Substitutions in a minibinder against a bacterial ESAT-6-like protein

The target is a bacterial ESAT-6-like protein, with the sequence: MSKMNVTPEMLRSTKAQMENHITEANSLVQQYLATHQDAMGAIWQGPAGMASMTTAAHLEQELRQTTDGLQGMAHGLGNAADLVEQHEEEQARAMTSFAQV

The starting minibinder has the sequence: MSLEEIEKNLEKLKKRVDDLRDLVDILKEQVEKEREGSEEDDESEEIVEDLELAIADLEDFIEEIEAVIEEVEKLIEIIKKI

All structures and effects on binding described here come from computation, not experiment.

1. With Arg16→Leu/Phe61→Trp/Glu64→Tyr/Val72→Lys, the binder is predicted to bind much more weakly than the starting sequence, which remains the working design. The variant has no reliable placement on the target. Originally, binder Phe61 lies among target His21, Glu24, Ala25, Leu28 and Leu63, and Val72 meets target Leu77. Tryptophan may crowd the first site, and lysine brings charge to the nonpolar second.

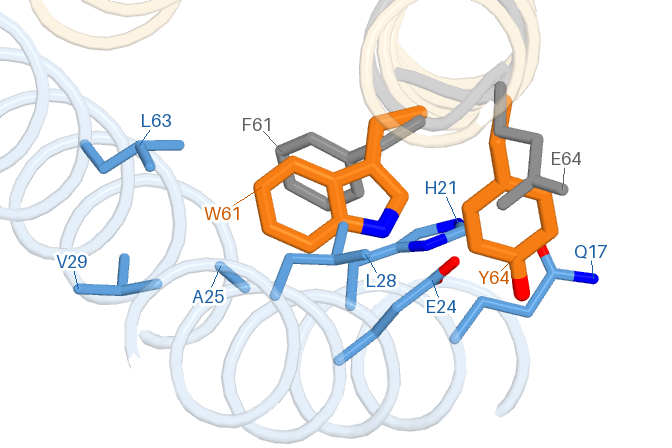
Phe61→Trp/Glu64→Tyr overlaid on the earlier pose near target His21, Glu24 and Leu28, with old side chains gray, new ones orange and target residues blue. Only one of the repeated predictions is pictured each time, with dashes for its possible hydrogen bonds; the discussion ignores those that don't recur across predictions.

2. Arg16→Asn/Glu34→Met/Leu58→Pro/Phe61→His is predicted to bind far more weakly and is discarded. Its pose is uncertain. Binder Leu58 normally rests against target Leu28 and Tyr32; proline, lacking a backbone amide hydrogen, could disrupt the second helix there. Histidine also makes position 61 more polar, while Glu34's hydrogen bond to target Trp44 is forfeited.

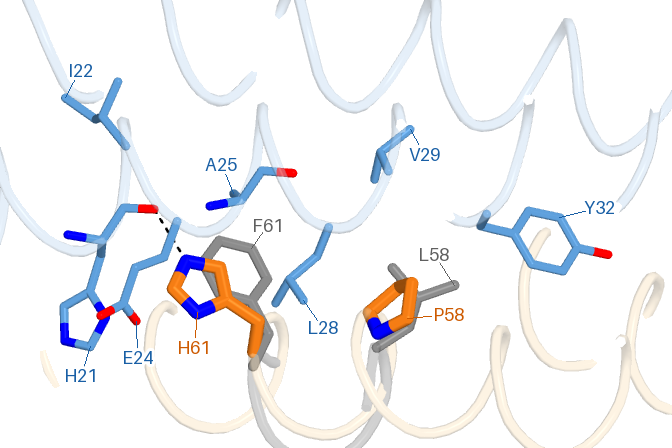
Phe61→His/Leu58→Pro beside target His21, Leu28 and Tyr32.

3. The variant Leu13→Met/Leu23→Gly/Leu51→Tyr/Leu75→Phe is predicted to bind more weakly and is not kept. Binder Met13 and Phe75 extend their reach, to target Met73 and to Met10 and Thr14 respectively, while Tyr51 trades target Thr35 and Ala39 for Tyr32 and His36. Gly23, however, gives up leucine's hold on target His58 and only grazes Glu62. That loss may outweigh the additions.

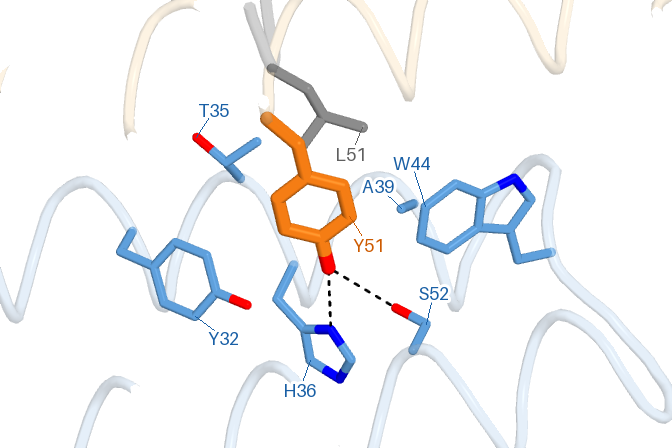
Leu51→Tyr among target Tyr32, His36, Ala39 and Trp44.

4. Leu10→Tyr/Asp50→Asn/Leu51→Phe/Val72→Pro is set aside, being predicted to bind much more weakly. No dependable complex emerges. Aromatic rings replace the binder leucines that faced target Met73 and Trp44 and may be hard to accommodate, while proline probably strains the helix opposite target Leu77.

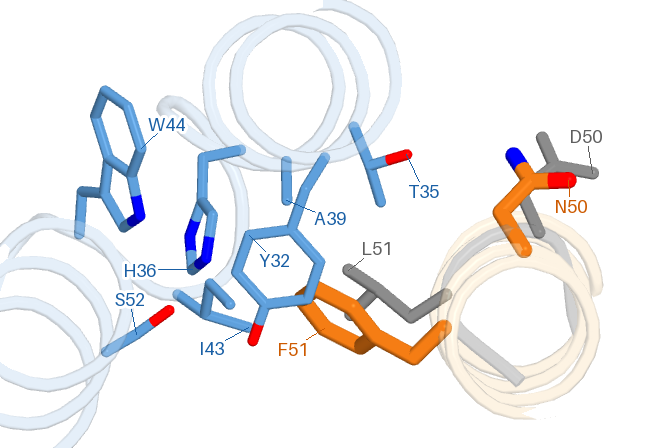
Leu51→Phe/Asp50→Asn near target Thr35, Ala39 and Trp44.

5. After Arg16→Leu/Leu27→Gly/Ser44→Gly/Val72→Leu, the binder is predicted to bind about as tightly as before, and the working design stands. The pose shifts. Binder Leu16 meets target Thr66 in place of arginine's hydrogen bond to Gln65, and Leu72 moves from target Leu77 to Met18 and Met73. Gly27 surrenders target Tyr32, Thr55 and Leu59. Gains and losses may cancel, suggesting that neither Arg16 nor Leu27 is indispensable.

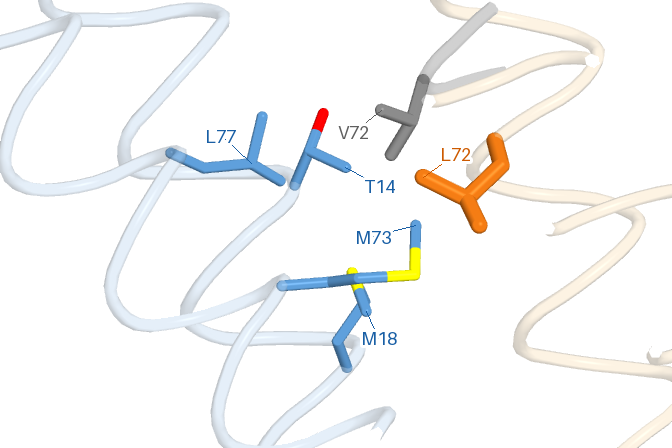
Val72→Leu near target Met18, Met73 and Leu77.

6. Arg16→Tyr/Val24→Lys/Phe61→Tyr/Glu64→Arg is predicted to bind far more weakly and is dropped. Arginine at binder position 64 would remove a like-charge pairing with target Glu24, yet the variant cannot be placed with confidence. Possible costs are the added hydroxyl at position 61, near target Leu28 and Leu63, and the lysine charge near target Leu59.

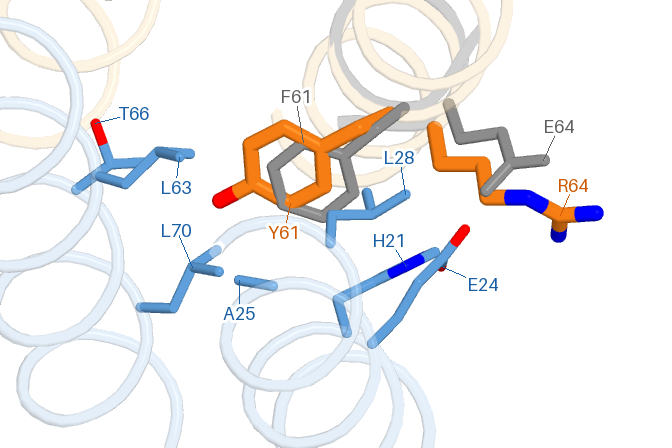
Phe61→Tyr/Glu64→Arg overlaid on the earlier pose near target Glu24, Leu28 and Leu63.

7. The set Leu20→Arg/Ile47→Gln/Leu51→Phe/Asp57→Ser is predicted to bind more weakly, so the working design is unchanged. The pose is again unresolved. Binder Leu20 had rested on target Leu63, a hydrophobic partner that cannot compensate arginine's charge. Gln47 and Phe51 also place long or bulky groups toward target Ala39, Ile43 and Trp44, where room may be limited.

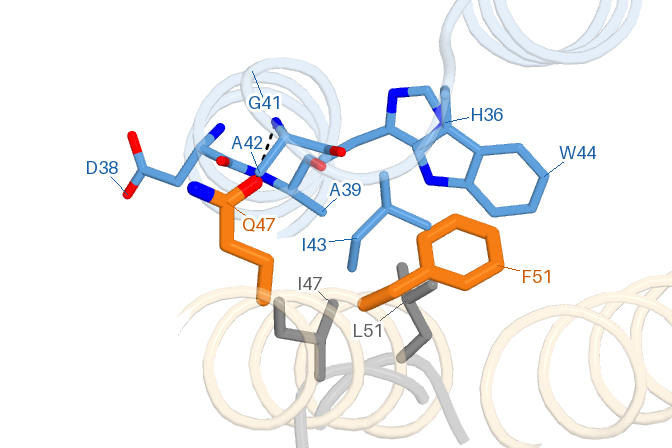
Leu51→Phe/Ile47→Gln near target Ala39, Ile43 and Trp44.

8. Carrying Ile6→Val/Arg16→Leu/Phe61→Glu/Glu64→Gln, the binder is predicted to bind much more weakly, and the variant is abandoned. It finds no trustworthy pose. Leu16 was tolerated in trial 5, so suspicion falls more on binder Glu61, which replaces an aromatic ring with a carboxylate near target leucines and the acidic Glu24.

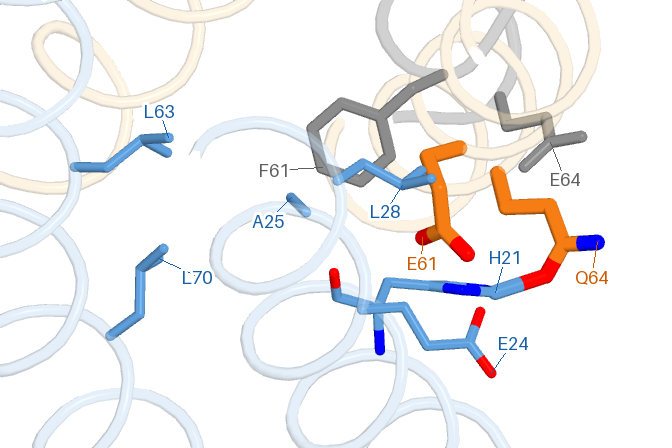
Phe61→Glu/Glu64→Gln beside target His21, Glu24, Leu28 and Leu63.

9. Ile6→Leu/Asn9→Gly/Ile47→Ala/Leu51→Gly is predicted to bind much more tightly and becomes the working design. The substituted residues themselves touch little: binder Leu6 and Gly9 skim target Met73, Ala47 brushes Ala42 and Ile43, and Gly51 has no lasting partner where leucine met Thr35, Ala39 and Trp44. The binder settles into a different pose, bringing its Arg16 against target Thr66, Leu23 against Leu59 and Leu27 against Trp44. Binder Phe61 now reaches target Val29, Thr66 and Thr67 too. Removing bulk at 47 and 51 may permit this fit, although the substitutions are not tested separately.

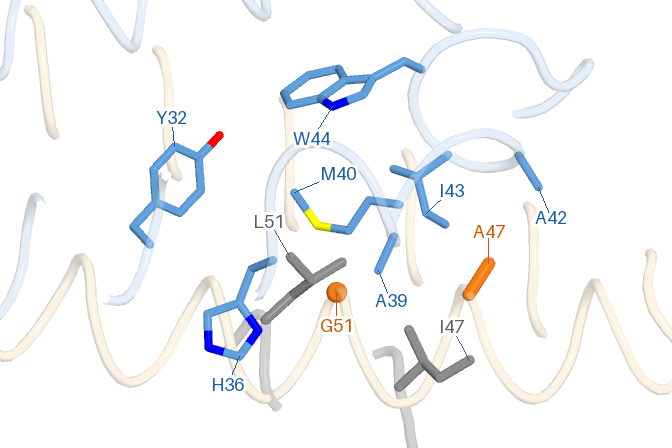
Leu51→Gly/Ile47→Ala opposite target Ala39, Ile43 and Trp44.

10. Relative to this new working design, Asp19→Thr/Leu20→Ala/Glu34→Asp/Asp57→Asn is predicted to bind far more weakly and is not retained. Binder Thr19 removes a like charge beside target Glu62, but Ala20 is too short to reach Glu62 and Leu63 as leucine did. Asn57 touches target Gln31 and Tyr32 without aspartate's hydrogen bond to Gln31, and Asp34 loosens from target Ile43. The gap left at position 20 is a plausible cost.

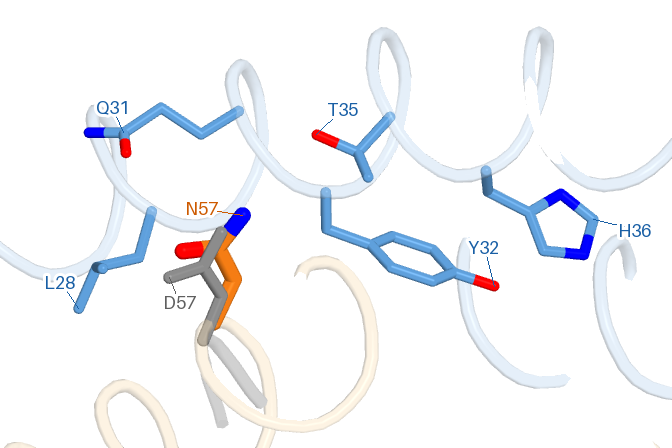
Asp57→Asn near target Gln31, Tyr32 and His36.

11. The combination Leu6→Met/Asp19→Glu/Phe61→Ile/Ala67→Thr is predicted to bind much more weakly and is rejected. Binder Met6 sits against target Leu77, Thr67 keeps alanine's contact with target His21, and Glu19 still opposes the charge of target Glu62. Ile61 retains target Leu28, Val29 and Leu63 but loses Ala25, Thr66 and Thr67. Hydrophobicity alone seems insufficient here; the flat phenyl ring spans the site more fully.

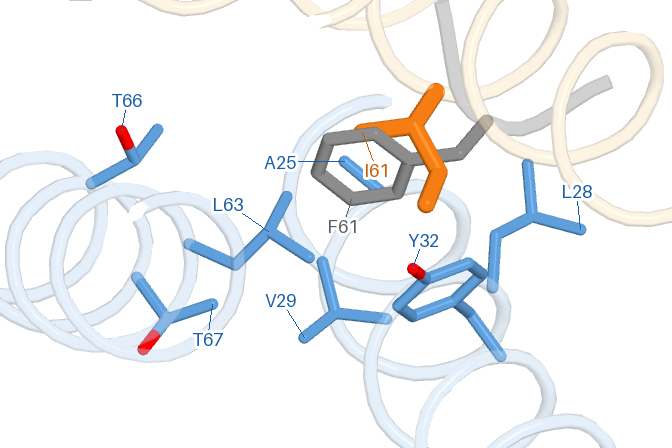
Phe61→Ile among target Ala25, Leu28, Val29, Leu63, Thr66 and Thr67.

12. Asp19→His/Leu23→Met/Val48→Glu/Val68→Ile is predicted to bind far more weakly, leaving the working design in place. Binder His19 lifts the repulsion with target Glu62 but scarcely reaches it, and Met23 exchanges Glu62 for target Thr55. Ile68, though larger than valine, loses target Leu70, and position 48 stays clear of the target. These modest changes do not readily explain so large a decline.

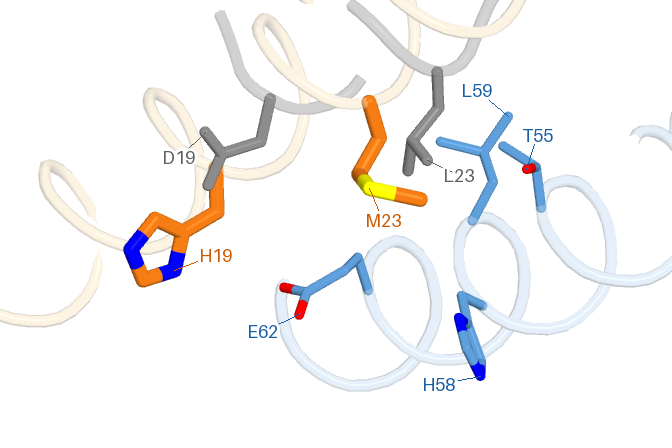
Leu23→Met/Asp19→His along target Thr55, His58, Leu59 and Glu62.

13. With Leu10→Lys/Arg16→Tyr/Gly51→Val/Glu71→Arg, the binder is predicted to bind more weakly, and none of these is carried forward. Binder Arg71 gains hydrogen bonds to target Thr14 and Gln17, and Lys10 lies against target Met73. Tyr16, however, forfeits arginine's salt bridge to target Glu62 and hydrogen bond to Gln65. Val51 meets target Trp44 while binder Leu27 loses it, hinting that added bulk at 51 disturbs the fit.

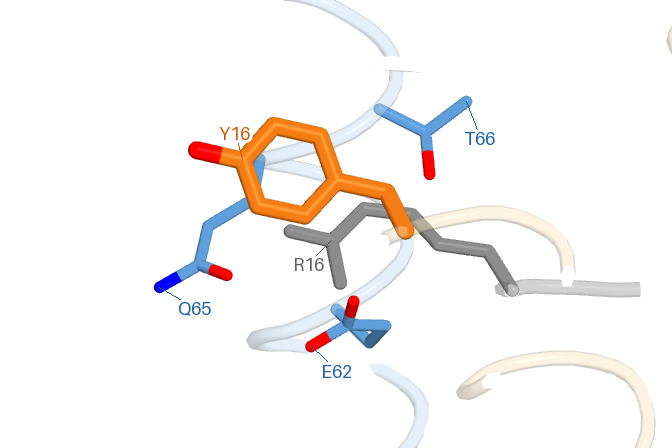
Arg16→Tyr beside target Glu62, Gln65 and Thr66.

14. Asp50→Glu/Glu64→Ser/Ile65→Pro/Ile78→Asn is predicted to bind much more weakly and is discarded. Binder Ser64 escapes the like charge of target Glu24 but loses glutamate's hydrogen bond to His21, and Asn78 withdraws from target Met10. Glu50 keeps target Ala39, and Pro65 keeps Thr66 and Leu70. Proline may nevertheless destabilize the helix, a cost that its contacts would not reveal.

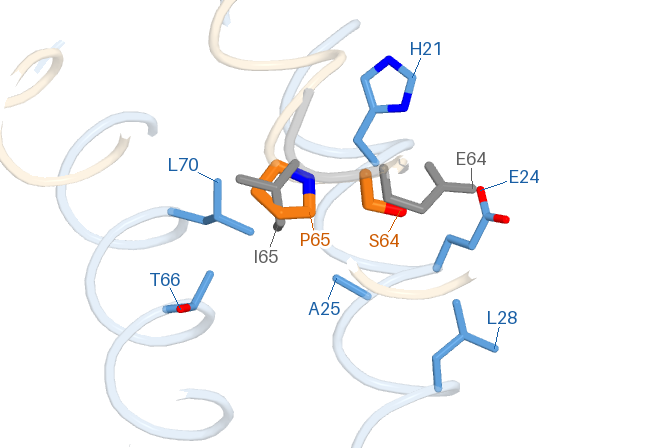
Glu64→Ser/Ile65→Pro facing target His21, Glu24, Thr66 and Leu70.

15. The variant Ala47→Ile/Gly51→Leu/Glu64→Pro/Val68→Ala is predicted to bind far more weakly and is passed over. Restored binder Ile47 engages target Ala39, Ala42 and Ile43, and Leu51 engages His36 and Trp44, but the pose moves, undoing the Thr66 and Trp44 contacts that binder Arg16 and Leu27 gained in trial 9. Pro64 loses the hydrogen bond to target His21, and Ala68 keeps only target Met18. Either the returning bulk or the proline could be responsible.

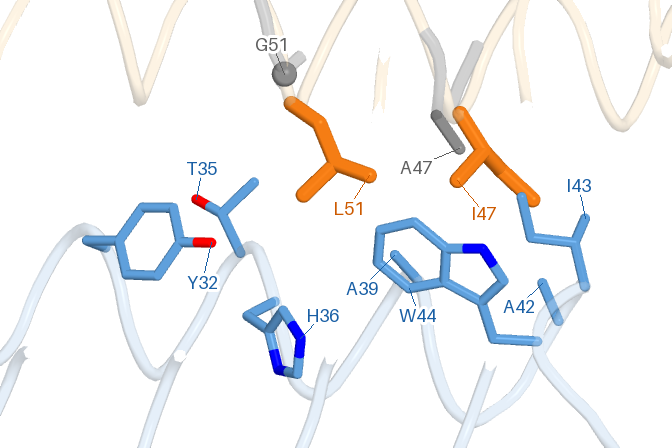
Ala47→Ile/Gly51→Leu near target His36, Ala39, Ile43 and Trp44, with the old binder overlaid on the new pose.

16. Leu20→Ser/Ala47→Ser/Glu64→Asp/Ile65→Thr is predicted to bind much more weakly and goes no further. Its position on the target is uncertain. Small polar groups replace binder Leu20 and Ile65, which covered target Leu63 and Leu70, probably removing useful hydrophobic burial. The shorter Asp64 keeps its negative charge and may no longer reach target His21.

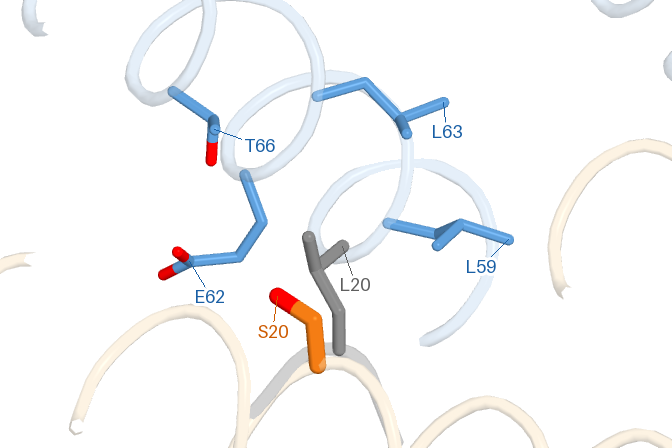
Leu20→Ser overlaid on the earlier pose near target Leu59, Glu62, Leu63 and Thr66.

17. On its own, Val68→Ala is predicted to bind more tightly, and it enters the working design. Binder Ala68 keeps target His21 and Leu70 while releasing Met18. Elsewhere, binder Leu10 gains target Met73, Leu75 gains Leu77, and Leu20 takes over Thr66 from Arg16. Alanine favors helices and may let the surfaces settle closer, consistent with the result for Ile68 in trial 12. The decline in trial 15 thus probably stems from the accompanying substitutions.

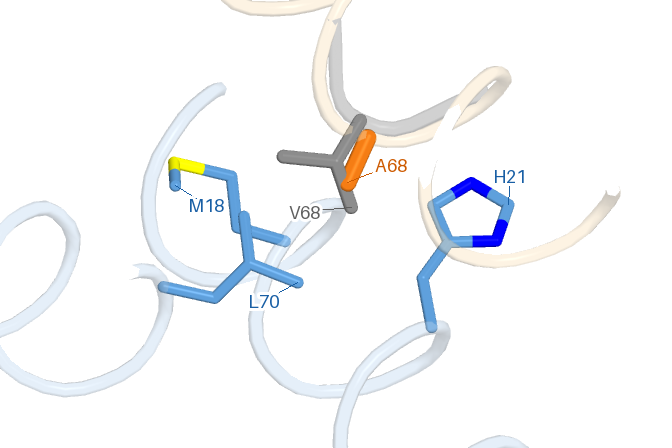
Val68→Ala among target Met18, His21 and Leu70.

18. Arg16→His/Ala54→Met/Asp57→Gln/Ile82→Asn is predicted to bind more tightly still and is adopted. Binder His16 replaces the salt bridge to target Glu62 with a hydrogen bond and rests on Gln65 and Thr66. Met54 keeps target Tyr32 and His36 and trades Met40 for Thr35. Gln57 exchanges hydrogen bonds to target Gln31 and His36 for one to Thr35, while lying along Gln31 and Tyr32. Asn82 hydrogen-bonds to the backbone of target Met4. The longer side chains at 54 and 57 may cover this partly polar surface better, but individual contributions cannot be separated.

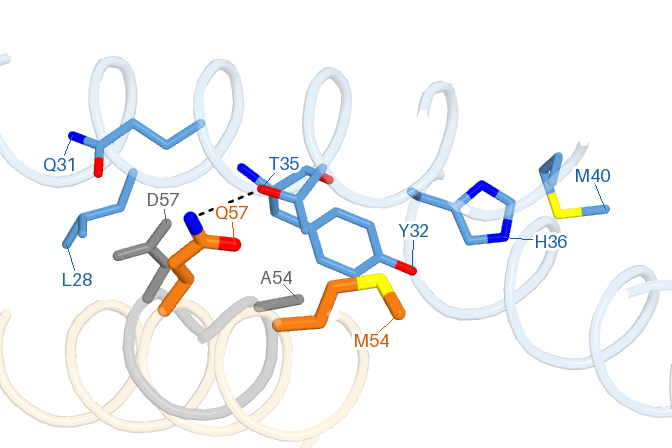
Asp57→Gln/Ala54→Met against target Gln31, Tyr32, Thr35 and His36.

19. Glu43→Asp/Leu53→Pro/Leu58→Phe/Glu71→Gln is predicted to bind more weakly, and the working design is retained. Binder Phe58 adds target Met40 to leucine's partners Tyr32, Leu59 and Leu63, while Gln71 keeps target Gln17 and Asp43 drifts from the target. Pro53 loses target Thr35, as does neighboring binder Met54, and Gln57 loses target Tyr32. This pattern suggests local distortion of the helix by proline.

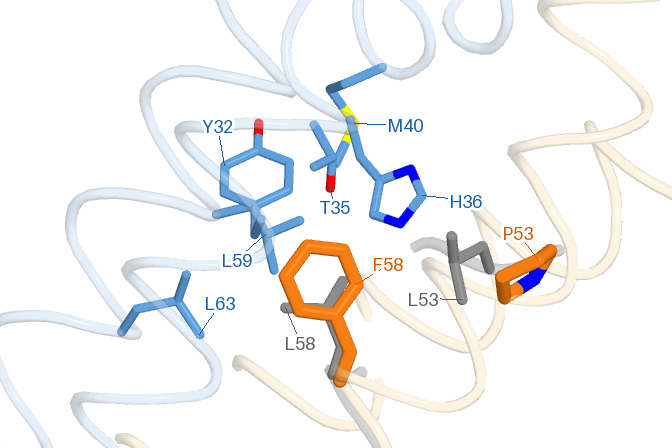
Leu58→Phe/Leu53→Pro near target Tyr32, Thr35, Met40 and Leu59.

The best design overall is that of trial 18, which accumulates the substitutions of trials 9, 17 and 18. It has a confidently modelled interface and is predicted to bind much more tightly than the starting binder. Its sequence is: MSLEELEKGLEKLKKHVDDLRDLVDILKEQVEKEREGSEEDDESEEAVEDGELMIAQLEDFIEEIEAAIEEVEKLIEIIKKN

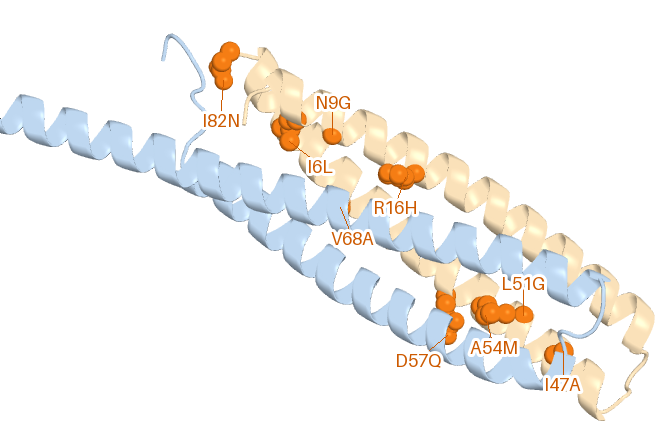
The final complex, with the target pale blue, the binder pale orange and side chains differing from the start shown as orange spheres.

For this target, the predictions favor a hydrophobic core centered on binder Phe61, against target Ala25, Leu28, Val29, Leu63, Thr66 and Thr67. Every variant replacing that phenylalanine is predicted to bind much more weakly, although each carries other substitutions. Around it, aliphatic side chains are favored: binder Leu20, Leu23 and Leu58 over target Leu59 and Leu63, Ile65 over Leu70, and Val72 and Leu75 over Met18 and Leu77.

Other positions appear to need small residues. Alanine at binder position 68, facing target His21 and Leu70, is the only substitution tested alone; alanine at 47 and glycine at 51, toward target Ile43 and Trp44, belong to the largest predicted gain. At the margins, the favored design pairs Met54 with target Tyr32 and His36 and uses hydrogen-bonding side chains: binder His16 to target Glu62, Gln57 to Thr35, Glu64 to His21 and Asn82 to the Met4 backbone.

The predictions disfavor proline within the second helix, charged or small replacements for Leu20, and bulk at position 51. Relieving the like charges at binder Asp19 and Glu64 never rescues a variant, and additional contacts at a substituted residue do not by themselves signal tighter predicted binding.